Biochemist: The target is a bacterial dinitrogenase iron-molybdenum cofactor biosynthesis domain-containing protein.

Target sequence: MQIEHTKRPNVAVASFSGIEVDLHIGHARQLLIYGPGENGVVSMLGARSTPEPGGGEARWKALAEVLTDCFALLTSGAGPKPIKVLEDQDIDVFITEGNIKGAVDIVFGGGK

Starting minibinder sequence: QTIKEKNKDKIDEIKKELSSLSQEGKNAVYIFLNFVENVDSVKSKKKIKKGLKVTDEIIKVLEKENKKVAELVKEIKKDVEKEYPVDQ

Structure prediction before any mutation:
Amino acid sequence: MQIEHTKRPNVAVASFSGIEVDLHIGHARQLLIYGPGENGVVSMLGARSTPEPGGGEARWKALAEVLTDCFALLTSGAGPKPIKVLEDQDIDVFITEGNIKGAVDIVFGGGK
Amino acid sequence: QTIKEKNKDKIDEIKKELSSLSQEGKNAVYIFLNFVENVDSVKSKKKIKKGLKVTDEIIKVLEKENKKVAELVKEIKKDVEKEYPVDQ
Repeated sequence: MQIEHTKRPNVAVASFSGIEVDLHIGHARQLLIYGPGENGVVSMLGARSTPEPGGGEARWKALAEVLTDCFALLTSGAGPKPIKVLEDQDIDVFITEGNIKGAVDIVFGGGK
Repeated sequence: QTIKEKNKDKIDEIKKELSSLSQEGKNAVYIFLNFVENVDSVKSKKKIKKGLKVTDEIIKVLEKENKKVAELVKEIKKDVEKEYPVDQ
């Protein structure tokens, strides 16, 4: 299912404040999900729980399974292991600390 | 033990009211529940203080749309403040 046809219309955002990308993926127990809403306008679709801490690589593989509908994760920080695991599953990891709306607009507007 | 666990019934009540909210109201609830879910894992009083300030703005939005939801959010916010005291 991870082929040329995108089944990944959404973006996950690690945010504590709900207004900025301000949460390291290692501390995120829940992620905000953004994607096309009615009429294709990108909006907040909901929030999604992450796997329990611990477990090393298995934790990051479980996270990738939670995010099968996402093409990207925006976070304020991530180590090399979660980055590699997520990118191996076609989830691009963007490290940023900016305003969520701006960052999401760039990722959806800048992607093809 | 966690804020989420202590307030499970209130959170369930908030979720039941989601369909009554505008998209702005739904977004406010998503942000608030995300804050509650993450608050016990964050090790920063500065971040918790910021999240509490955002929660105050969330309450203003919800008071205009659904007073029951706004009151539930206020009650959970008080539990966060009790568990994680900050000076603001």

Structural biologist: Every structure and every effect on binding here is computed rather than measured.

Biochemist: The first step changes Asn27 to Phe and Asn34 to Arg, both in the binder's helix 2. What happens?

Structural biologist: The pair is predicted to be very harmful. Originally, Asn27 rests on target Met44, while Asn34 lies against target Leu32 and hydrogen bonds with Gln30 and the Ser15 backbone. The mutant has no reliable placement on the target. The larger side chains may not fit, but neither mutation can be blamed alone.

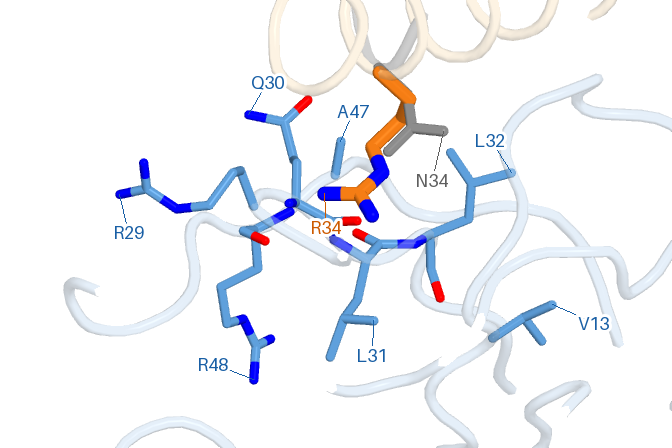
Asn34 to Arg laid onto the earlier pose, with the old side chain gray, the new one orange and target residues, including Gln30 and Leu32, blue. The close-ups each come from a single predicted structure, whose polar contacts are dashed; the text counts only contacts that most of the models share.

Biochemist: Back on the starting sequence, what about Leu33 to Tyr with Glu37 to Val, in the same helix?

Structural biologist: That is predicted to be harmful. Leu33 only grazes target Gln30, whereas Glu37 lies against both Gln30 and Arg29. The mutant's position is too uncertain to read new contacts, so the parent sequence stays unchanged.

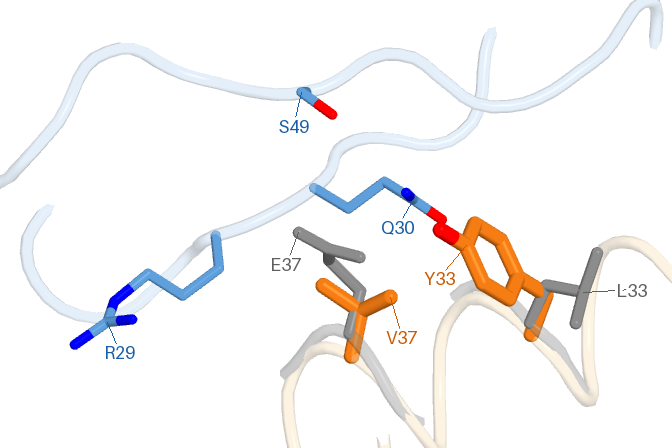
Glu37 to Val and Leu33 to Tyr, with target Arg29, Gln30 and Ser49.

Biochemist: And Gln23 to Thr with Asn34 to Ser?

Structural biologist: Also harmful in the prediction, with no dependable binding mode. Gln23, in helix 2, hardly reaches target Met44, so I suspect the loss of Asn34, whose hydrogen bond to target Ser15 a shorter serine might not reproduce. The paired mutations leave that unproven.

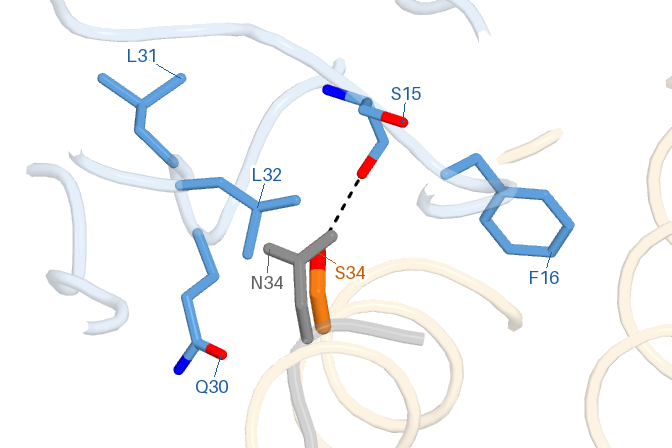
Asn34 to Ser, with target Ser15, Gln30 and Leu32 among the residues drawn.

Biochemist: In helix 3, what does Lys47 to Leu do?

Structural biologist: It is predicted to be helpful, and it enters the parent sequence. Lys47 sits against target Phe16 and hydrogen bonds to the Asp22 backbone. Leucine gives up that bond but touches both residues, and binder Lys50 gains a salt bridge to Asp22. A nonpolar side chain probably suits the aromatic ring, leaving the charge pairing to Lys50.

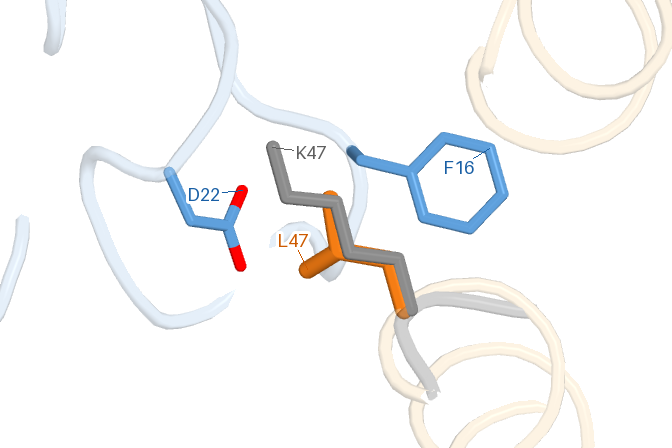
Lys47 to Leu beside target Phe16 and Asp22.

Biochemist: With Leu47 in place, how does Glu37 to Asp fare?

Structural biologist: This mutation is predicted to be harmful. Both side chains contact target Gln30, and aspartate even adds a hydrogen bond to it, so the contacts don't explain the result. An extra hydrogen bond is no guarantee of improvement.

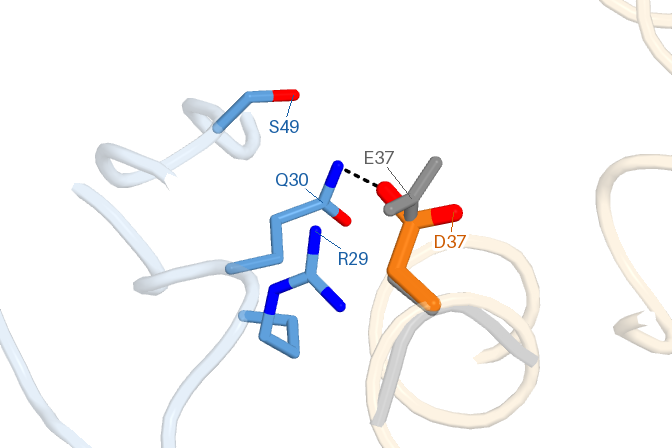
Glu37 to Asp near target Arg29, Gln30 and Ser49.

Biochemist: What about Glu37 to Leu together with Lys50 to His?

Structural biologist: Together they are predicted to be very harmful, and no convincing complex emerges. In the parent sequence, Glu37 touches target Gln30, while Lys50 touches Ser17 and forms salt bridges with Glu20 and Asp22. Histidine is shorter and mostly neutral, so it likely serves those acids poorly, though Leu37 may contribute too.

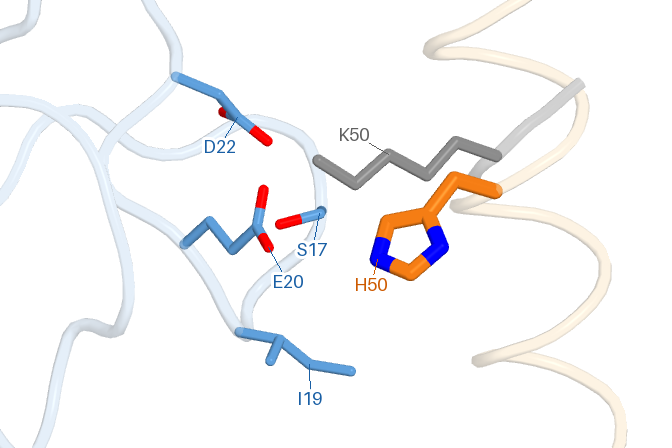
Lys50 to His with target Ser17, Ile19, Glu20 and Asp22.

Biochemist: The next step pairs Asn27 to Asp with Val42 to Glu, in the loop after helix 2. What is the result?

Structural biologist: The step is predicted to be helpful, and both mutations carry forward. Position 27 still rests on target Met44 and position 42 on Phe16, while binder Lys50 now nestles against its salt bridge partner Glu20. Both mutations add negative charge, but neither makes a salt bridge, and their contributions can't be separated.

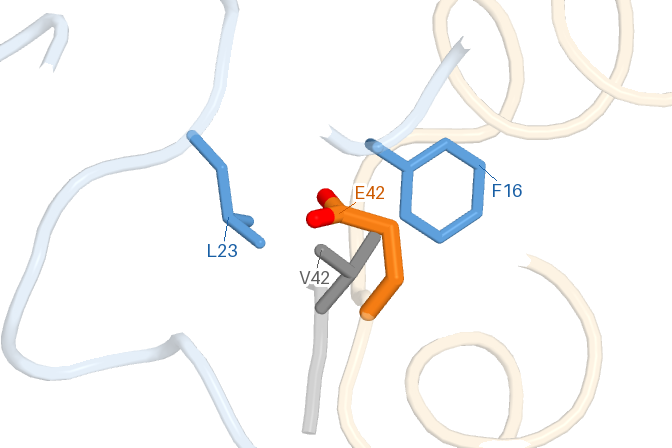
Val42 to Glu beside target Phe16 and Leu23.

Biochemist: How about Gln23 to Trp?

Structural biologist: It comes out as harmful in the prediction. A glancing contact with target Met44 gives way to contact with Ser43. A small polar serine may offer little to such a large aromatic ring.

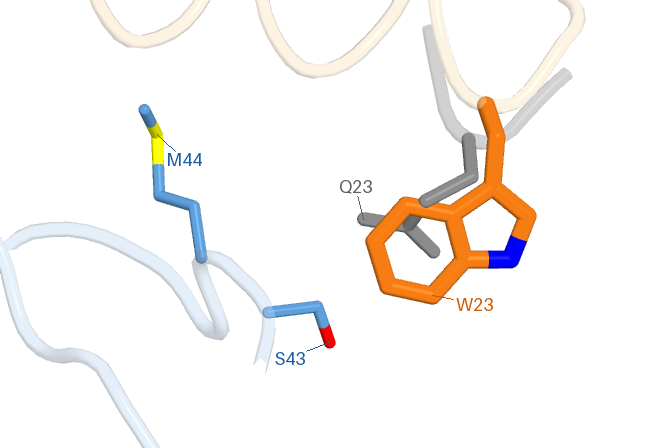
Gln23 to Trp with target Ser43 and Met44.

Biochemist: And Ile31 to Val, in helix 2?

Structural biologist: That is predicted to be harmful. Valine keeps isoleucine's contacts with target Gly18 and Met44, and binder Lys50 gains one with Ile19. With one carbon fewer, valine presumably fills the space less completely.

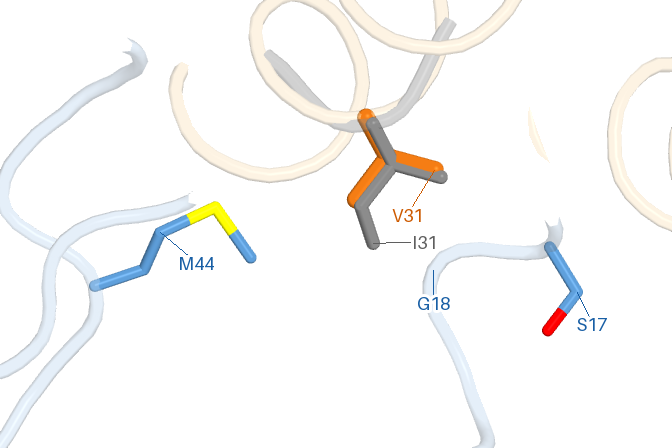
Ile31 to Val near target Ser17, Gly18 and Met44.

Biochemist: What does Ile31 to Tyr do?

Structural biologist: Tyrosine is predicted to be very harmful. Isoleucine fits against target Gly18 and Met44, whereas this mutant can't be placed with confidence. Taken with valine, that suggests a closely fitted site with no room for a ring and its hydroxyl. Ile31 stays.

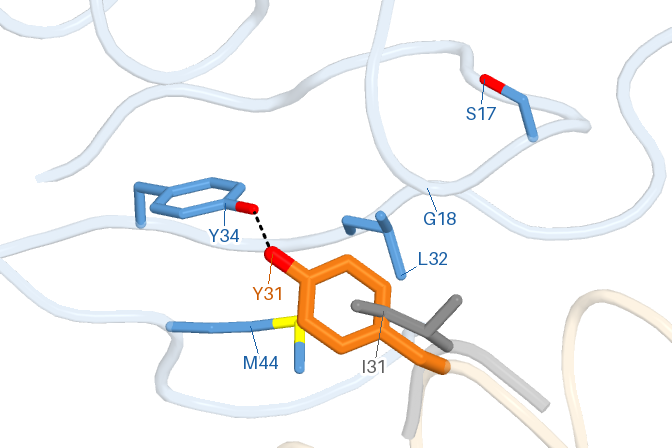
Ile31 to Tyr amid target Ser17, Gly18, Leu32, Tyr34 and Met44.

Biochemist: What happens with Gln23 to Glu?

Structural biologist: It is predicted to be harmless, with no real gain, so the parent sequence keeps glutamine. The faint contact with target Met44 is replaced by nothing persistent, while binder Lys50 picks up Ile19. Position 23 seems peripheral enough to accept a charge on a side chain of similar size.

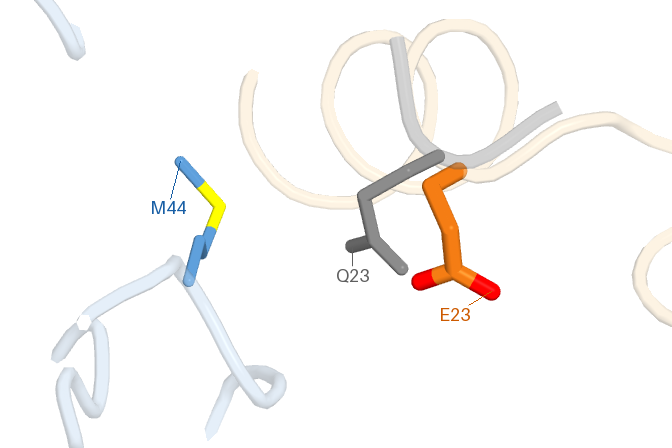
Gln23 to Glu next to target Met44.

Biochemist: And Lys50 to Leu on its own?

Structural biologist: The predicted effect is very harmful. Leucine still touches target Ser17, but loses the close contact with Glu20 and the salt bridges to Glu20 and Asp22. Since nothing else is mutated, this is good evidence that the acidic target loop favors a positive charge here.

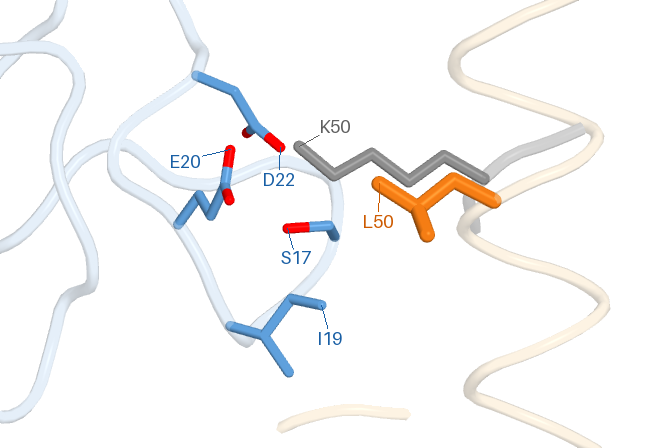
Lys50 to Leu with target Ser17, Ile19, Glu20 and Asp22.

Biochemist: What about Asp27 to Thr plus Glu42 to Asp?

Structural biologist: This combination is predicted to be harmful. The positions keep their respective target partners, Met44 and Phe16, but binder Lys50 no longer lies snugly against Glu20. Either the lost charge at 27 or the shorter reach at 42 could matter, and neither mutation is kept.

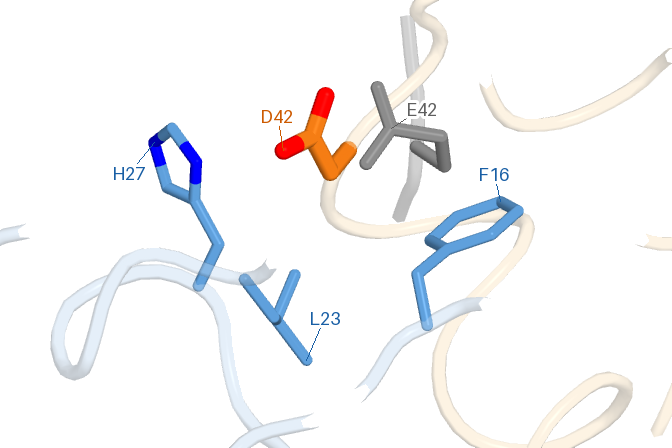
Glu42 to Asp near target Phe16, Leu23 and His27.

Biochemist: How does Glu37 to Ile fare?

Structural biologist: Isoleucine is predicted to be harmful. It contacts target Arg29 and Gln30, as glutamate does in this parent sequence, while binder Lys50 loses its packing against Glu20. A branched, nonpolar side chain may sit awkwardly beside those polar residues.

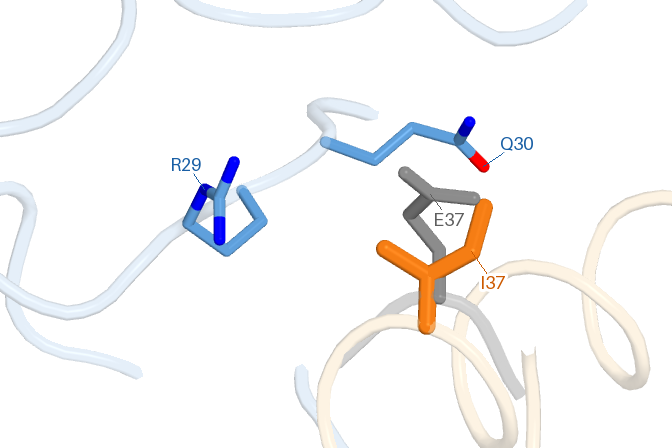
Glu37 to Ile beside target Arg29 and Gln30.

Biochemist: And Ile31 to Tyr combined with Lys50 to Ser?

Structural biologist: Very harmful, by the prediction, which finds no trustworthy arrangement of the two proteins. Tyrosine alone already disrupts the design at the site facing target Gly18 and Met44, and serine cannot form lysine's salt bridges with Glu20 and Asp22. How much serine adds to the damage is unclear.

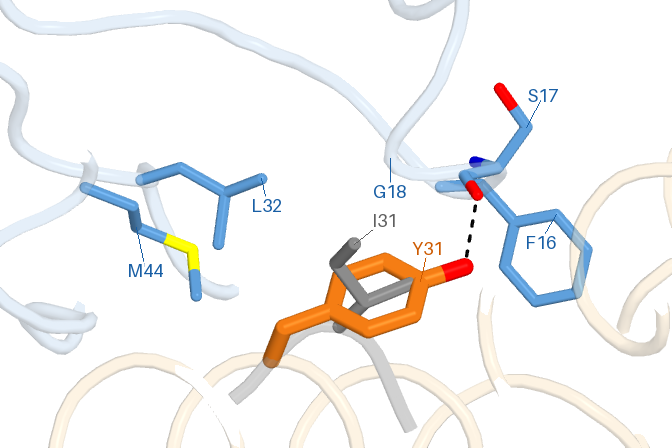
Ile31 to Tyr with target Phe16, Ser17, Gly18, Leu32 and Met44.

Biochemist: What does Glu37 to Gly do?

Structural biologist: It is predicted to be helpful and joins the parent sequence. Glycine only brushes target Arg29 and Gln30, where glutamate presses on them, but binder Asn38 now packs against Gln30. Glycine usually costs helix stability, so the benefit may come from making room. That would fit Asp, Val, Leu and Ile, which all branch nearer the backbone than glutamate. Binder Lys50 loses its packing against target Glu20 here too, so that contact alone doesn't decide outcomes.

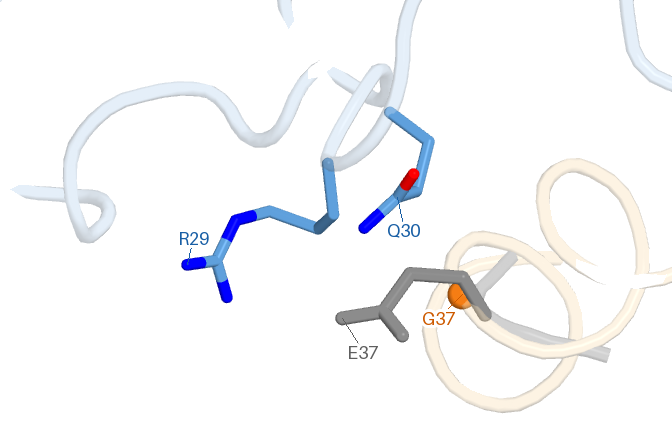
Glu37 to Gly beside target Arg29 and Gln30.

Biochemist: On that background, what about Leu47 to Phe?

Structural biologist: The mutation is predicted to be harmless but no improvement, so leucine stays. Phenylalanine keeps the contact with target Phe16 and drops Asp22, while binder Val39 and Ile48 both lose touch with Phe16. The larger ring may simply replace packing that its neighbors supplied.

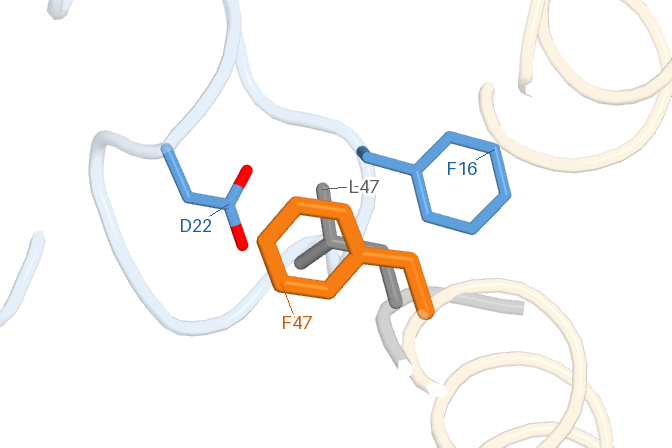
Leu47 to Phe with target Phe16 and Asp22.

Biochemist: Which design comes out best overall?

Structural biologist: The one carrying Asn27 to Asp, Glu37 to Gly, Val42 to Glu and Lys47 to Leu. It is predicted to be far better than the start, with a confidently modelled interface.

Final sequence: QTIKEKNKDKIDEIKKELSSLSQEGKDAVYIFLNFVGNVDSEKSKKLIKKGLKVTDEIIKVLEKENKKVAELVKEIKKDVEKEYPVDQ

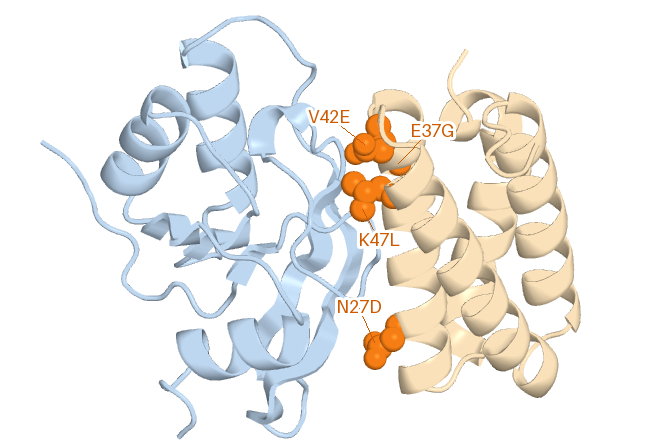
The whole final complex, with the target pale blue, the binder pale orange and side chains that differ from the start as orange spheres.

Biochemist: So what does this target want from a binder?

Structural biologist: The predictions favor a largely nonpolar cradle for target Phe16, formed by binder Phe35, Val39, Leu47 and Ile48, with Asn38 and Glu42 alongside. At 47, leucine does better than lysine, and phenylalanine adds nothing. Binder Tyr30 and Ile31 cover target Met44, and position 31 prefers isoleucine to both smaller valine and larger tyrosine. Position 50 calls for a positive side chain that reaches target Glu20 and Asp22.

Binder Asn34 hydrogen bonds to the target backbone at Ser15, and Asn38 does so at Arg29 and Gln30. These small amides look worth keeping, although no single mutation tests either. Glycine is favored at 37, and Asp27 and Glu42 are favored as a pair. The predictions argue against tryptophan at 23, side chains that branch close to the backbone at 37 and, most strongly, tyrosine at 31 or losing the charge at 50.